Researcher: How does a small protein grip a surface that mixes greasy side chains with positive charges? The target is a putative tRNA (cytidine(34)-2'-O)-methyltransferase from Planctomycetia, and the binder is a 64-residue helical minibinder.

Target: MDNEKSSDTSEPDVPSDSLADAAPCLQVDEPPVHVVLYQPEIPQNTGNIGRTCVAVGAKLWLVRPLGFKIDEHSVRRAGVDYWHMLNLQLVDSIDEVQQALPQRKFWYFSRFARRSLWEAPIDLGDAIVFGRESAGLPEEILDLDSPQAIRIPTTEQVRSLNLSNTAAIAVYEVLRQHGLLS

Starting binder: NDYEGLTEEELENKLIAFYLFNGIDFPEFKEYLESKGVSKEVIAKAERLFKKMMKELEENVKNQ

Predicted complex (target, then binder):
Amino acid sequence: MDNEKSSDTSEPDVPSDSLADAAPCLQVDEPPVHVVLYQPEIPQNTGNIGRTCVAVGAKLWLVRPLGFKIDEHSVRRAGVDYWHMLNLQLVDSIDEVQQALPQRKFWYFSRFARRSLWEAPIDLGDAIVFGRESAGLPEEILDLDSPQAIRIPTTEQVRSLNLSNTAAIAVYEVLRQHGLLS
Amino acid sequence: NDYEGLTEEELENKLIAFYLFNGIDFPEFKEYLESKGVSKEVIAKAERLFKKMMKELEENVKNQ
């Protein structure tokens, strides 16, 4: 029984628009984007963001303190053996991430920002910073007048998306901007 | 194996990643490490770090 799941490489008979150039987002030599969670409070959101990071090769940074309530993360998830592939680092401040990424821009997510994610020219290897689920980013970190403050537009009936959905959309927009999705 | 020689920081990162993805307490993480042939010395270090992590999480919630 031939099963394509066991074959990494086949020689497809494709036209000149071969997908050979569509592989860069599967290469994990350098993260295409850094995801920074400032004092995250809900472990399920962080776990879902981690899964997104593994899928695209992004690096996940968690800024302490972590506000996880231990008894609220009791749901076991089957088939998640790739946890060891997560490129994760805990830090005590966003400054530590900036010191590790001195040549990169930092984009700060806030539902109150005026610039949409779609208008933000995010370079490969840049960082996107997300705040606490309950309170967002504090004022000493977030400057809403900065061109690097960004949001995802919603309808008037909803002010924000779940943090893990927001992060996934942001990560994939960076890939889209750089042609890594097609 | 991938767990011998890790710094405490690196081992803590592994513990957090495991917790976030699996929601499994330390006994299950310990069984995983044993299945990979990890030394008793490294497992004991992981247990101390896990207990420290749980205490810090409890204190963080109290302070918020």

Modeller: All structures and binding effects here come from computation, not measurement. Each step mutates the running best, initially the starting binder.

Researcher: Would A17Q, in helix 1, be expected to raise or lower binding?

Modeller: Lower it sharply, most likely. A17 grazes the target's W83, L86 and L88, and the variant has no reliable docked structure. Glutamine may be too large and polar for that spot.

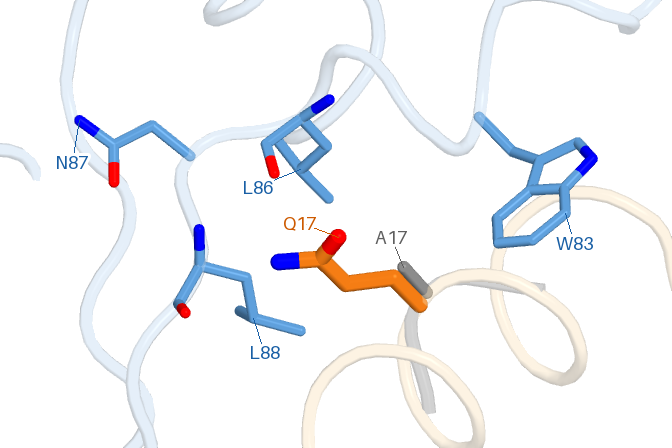
A17Q near target W83, L86 and L88, with the old side chain gray, the new one orange and target residues blue. These views use one predicted model apiece and draw its polar contacts as dashes; only those that persist from model to model count as bonds in the text.

Researcher: How would binding shift with its neighbor, I16M?

Modeller: It would likely weaken greatly. I16 rests against the target's L88 and L90, while methionine yields no trustworthy pose. Both are hydrophobic, so isoleucine's branched shape may matter.

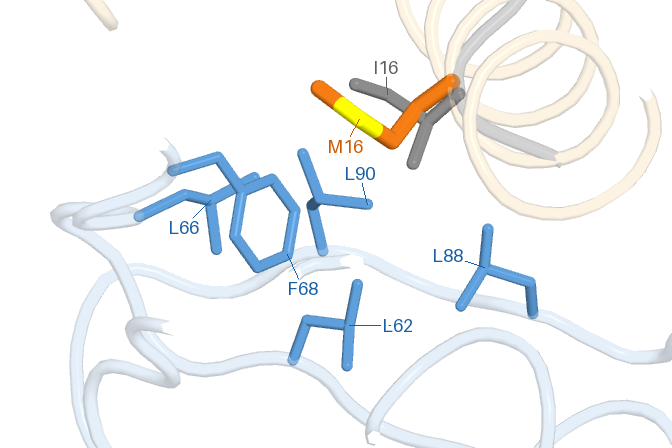
I16M overlaid on the earlier pose, near target L66, L88 and L90.

Researcher: How does G23Y, in the loop after helix 1, alter the interaction?

Modeller: It is predicted to diminish it greatly. Glycine skims the target's H73 and V75. Tyrosine meets target P43 and hydrogen-bonds to S74, but the binder's Y19 and L20 lose their hold on target H73. The added bulk may displace that target loop.

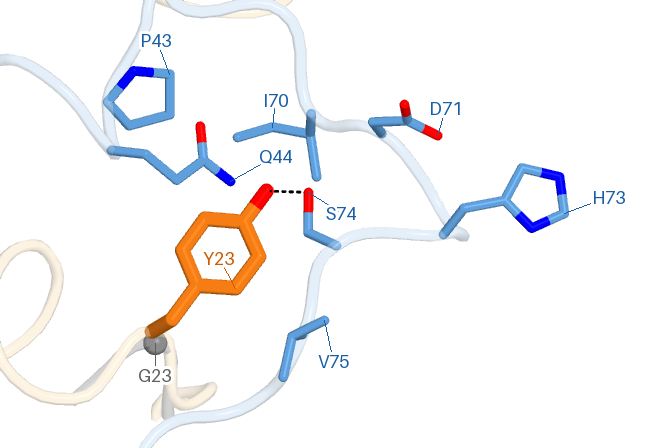
G23Y near target P43, H73, S74 and V75.

Researcher: Would I24P, in the same loop, outcompete the running best?

Modeller: Plausibly yes, by a wide margin, and it becomes the running best. Isoleucine leans on the target's R76, whereas proline only brushes H73. Those contacts don't explain the gain, though proline might stiffen the loop in a useful shape.

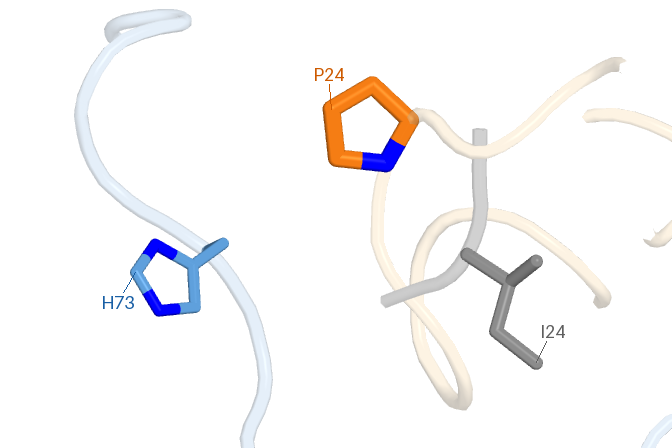
I24P near target H73.

Researcher: Is L57E, in helix 3, beneficial, detrimental or neutral?

Modeller: Strongly detrimental, by prediction. Leucine nestles against the target's L66, F68 and I70, and glutamate keeps only L66. A carboxylate is costly to strip of water, so it probably suits this oily patch poorly.

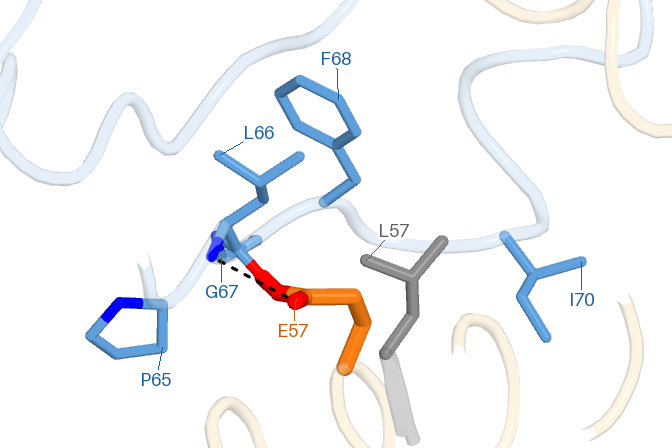
L57E near target L66, F68 and I70.

Researcher: Would K14E, in helix 1, raise or lower binding?

Modeller: Lower it steeply, most likely. In the running best, K14 lightly touches the target's W83 and H84; with glutamate, no dependable complex emerges. Such light contacts explain little, but reversing the charge could disturb the binder's own electrostatics.

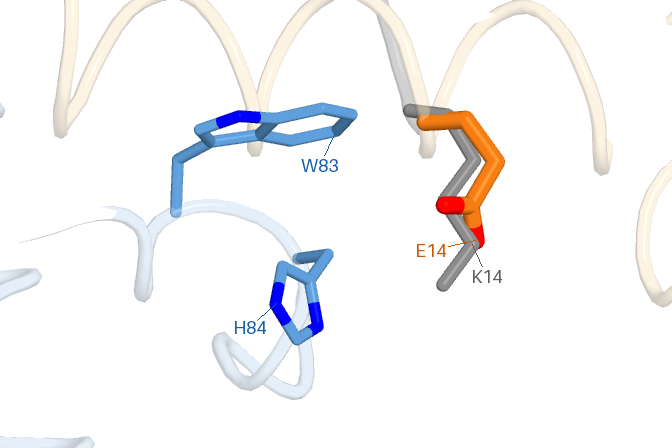
K14E overlaid on the earlier pose, near target W83 and H84.

Researcher: How would binding shift with F18I, one turn along?

Modeller: It would likely weaken markedly. Both side chains contact the target's W83, but the salt bridge from binder E12 to target R64 disappears. A flat ring may fit the tryptophan better and help keep the helix aligned.

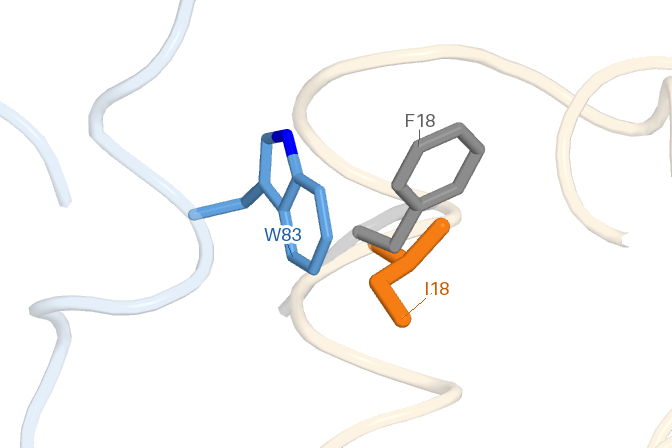
F18I beside target W83.

Researcher: How does N22R, at the end of helix 1, alter the interaction?

Modeller: It is predicted to enhance it, so it joins I24P in the running best. Asparagine hydrogen-bonds to the target's R76. Arginine instead lies against target W83, while binder F21 loses contact with target G50. The new packing may outweigh having a like charge near R76.

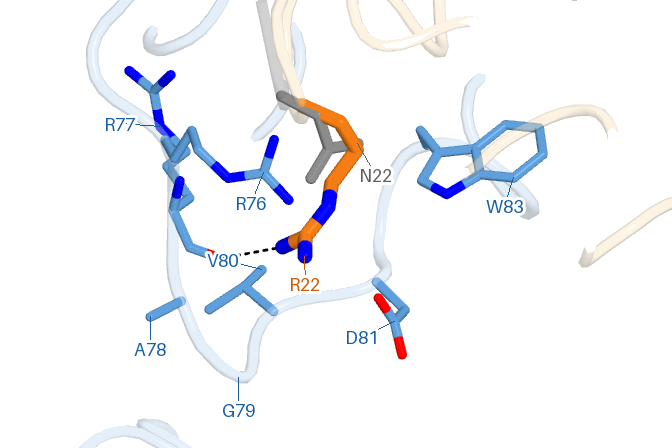
N22R near target R76, R77 and W83.

Researcher: Would D2E, in the N-terminal loop, outcompete the running best?

Modeller: Plausibly not; they look evenly matched, so D2 stays. Neither residue makes lasting contact with the target, and the charge is unchanged.

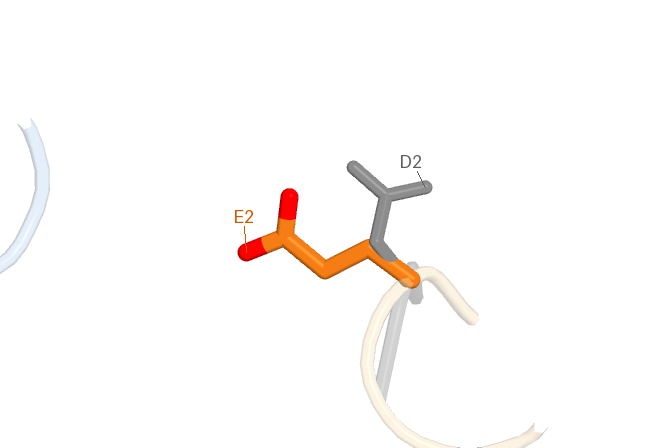
D2E, with no target residue close enough to show.

Researcher: Which label fits I16M on the current running best?

Modeller: Strongly detrimental again, in the prediction. I16 now touches the target's L66 as well as L88 and L90, and methionine still gives no credible pose. The apparent preference for isoleucine holds in both backgrounds.

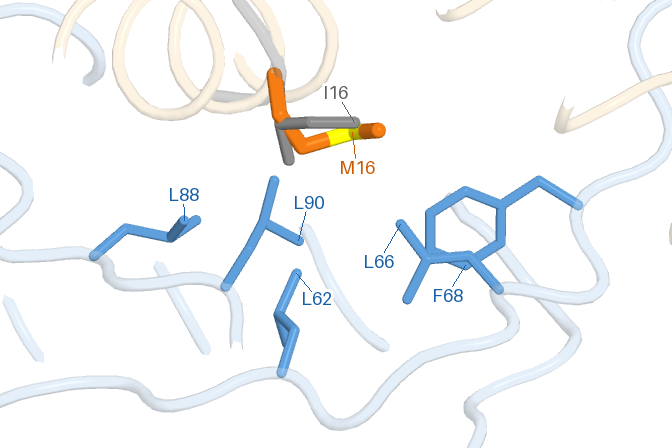
I16M overlaid on the earlier pose, near target L66, F68, L88 and L90.

Researcher: Would Y3F, in the N-terminal loop, raise or lower binding?

Modeller: Lower it sharply, most likely. Y3 only grazes the target's W83, yet without its hydroxyl the binder's placement becomes uncertain. That contact doesn't account for the loss; the hydroxyl might support the binder's own fold.

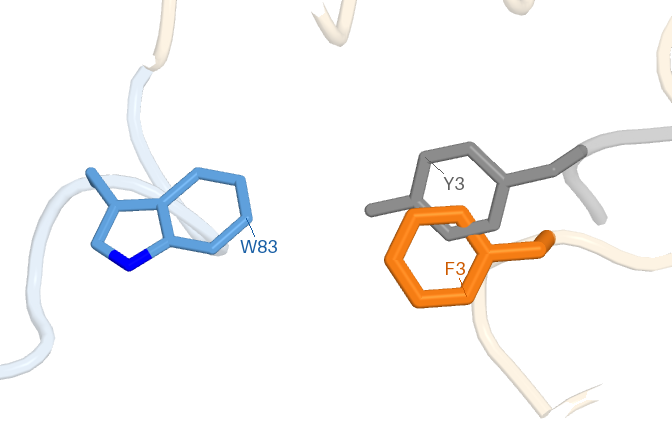
Y3F overlaid on the earlier pose, near target W83.

Researcher: How would binding shift with A17S?

Modeller: It would likely weaken, though less drastically than with glutamine earlier. Serine keeps alanine's light contacts with the target's W83, L86 and L88. Both replacements bring polarity into hydrophobic surroundings, suggesting a need for something small and nonpolar.

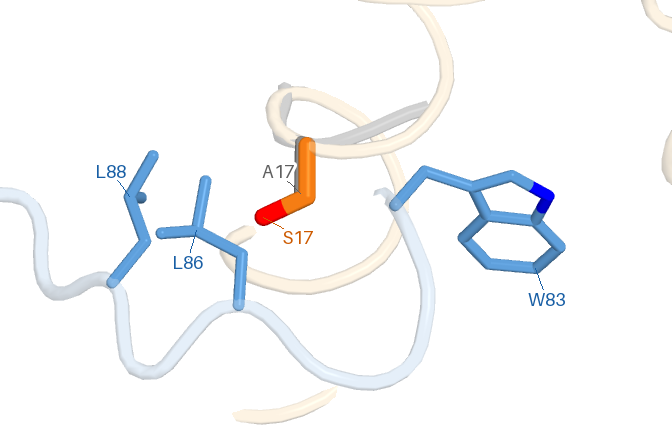
A17S near target W83, L86 and L88.

Researcher: How does R22P alter the interaction?

Modeller: It is predicted to diminish it greatly. Proline keeps the contact with target W83, removes the like charge and makes a backbone hydrogen bond to target R76. Binder F21 even gains target G50 and L86. These contacts don't explain the drop, but proline lacks a backbone NH and may distort the helix end.

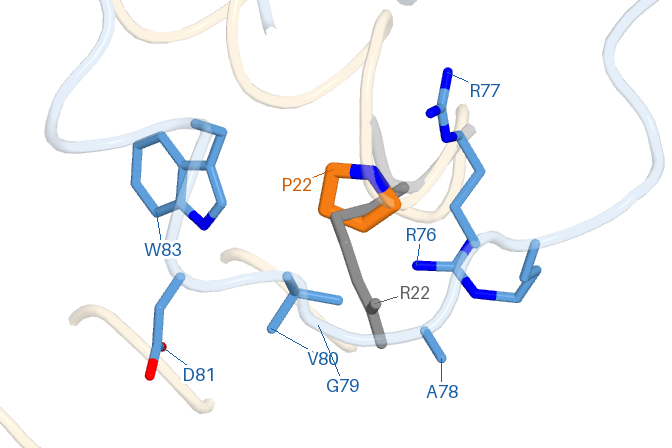
R22P near target R76, R77 and W83.

Researcher: Would R22K outcompete the running best?

Modeller: Plausibly not; they look about level, so arginine stays. Lysine also lies against target W83 and hydrogen-bonds to the backbone of R77, while binder F21 again gains target G50 and L86. Across the variants here, a long cationic side chain seems to suit the tryptophan, and touching it is apparently not enough.

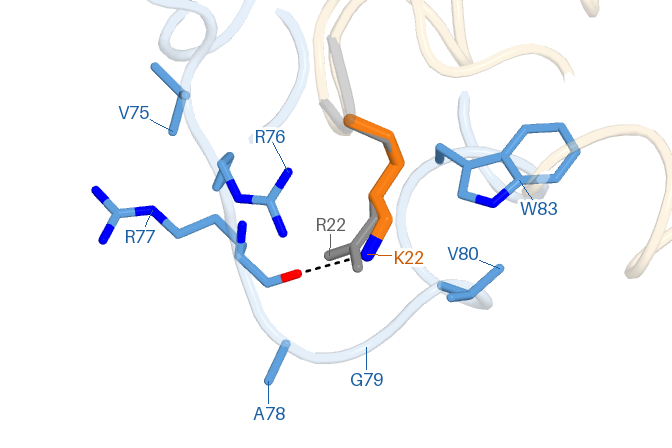
R22K near target R76, R77 and W83.

Researcher: Is N60D, in helix 3, beneficial, detrimental or neutral?

Modeller: Detrimental, as modelled. Both residues touch the target's P65, but aspartate loses the hydrogen bond to the backbone of target L66, probably because it lacks asparagine's amide donor. New contacts from binder A17, F21 and V61 to target L86, G50 and G67, respectively, apparently don't compensate.

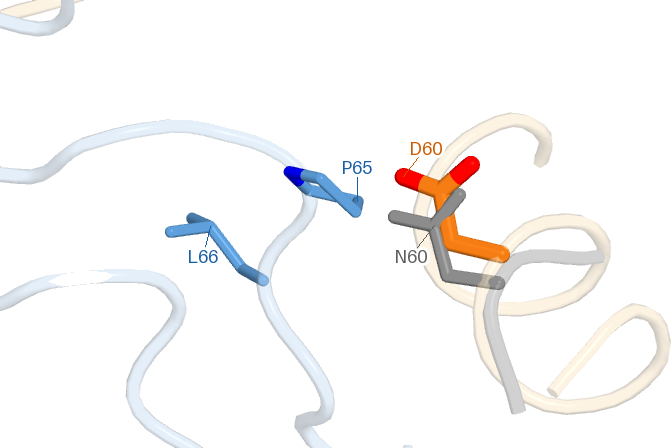
N60D near target P65 and L66.

Researcher: Which design comes out best overall?

Modeller: The one carrying N22R/I24P, which is predicted to bind far better than the start, with a confidently modelled interface.

Final binder: NDYEGLTEEELENKLIAFYLFRGPDFPEFKEYLESKGVSKEVIAKAERLFKKMMKELEENVKNQ

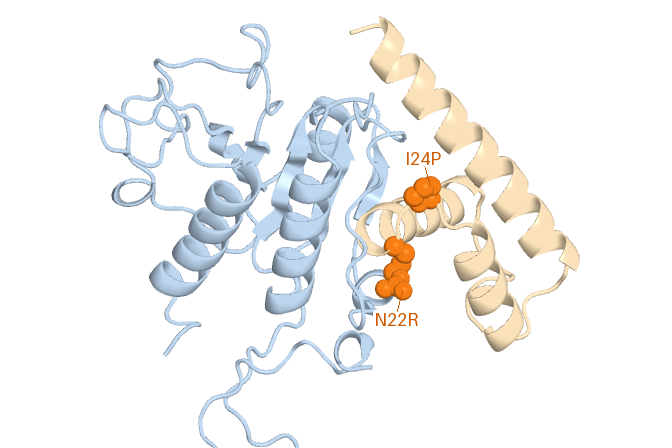
The final complex, with the target pale blue, the binder pale orange and the N22R/I24P side chains as orange spheres.

Researcher: What does this target want from a binder?

Modeller: The predictions favor well-fitted hydrophobic side chains: branched I16 against the target's L66, L88 and L90, small A17 beside it, and L57 against target L66, F68 and I70. Target W83 gathers the binder's aromatic F18, F21, F29 and Y32, plus arginine or lysine at 22. Binder Y19 and L20 cover target F68, though they, like F21, F29 and Y32, go unmutated here.

Among polar contacts, the final model keeps binder N60 bonded to the target backbone and E12 paired with target R64. The predictions also favor proline at binder position 24 and retaining Y3, K14 and G23. They disfavor polar residues at 17, acids at 14, 57 or 60, methionine at 16, isoleucine at 18, proline at 22 and a bulky ring at 23.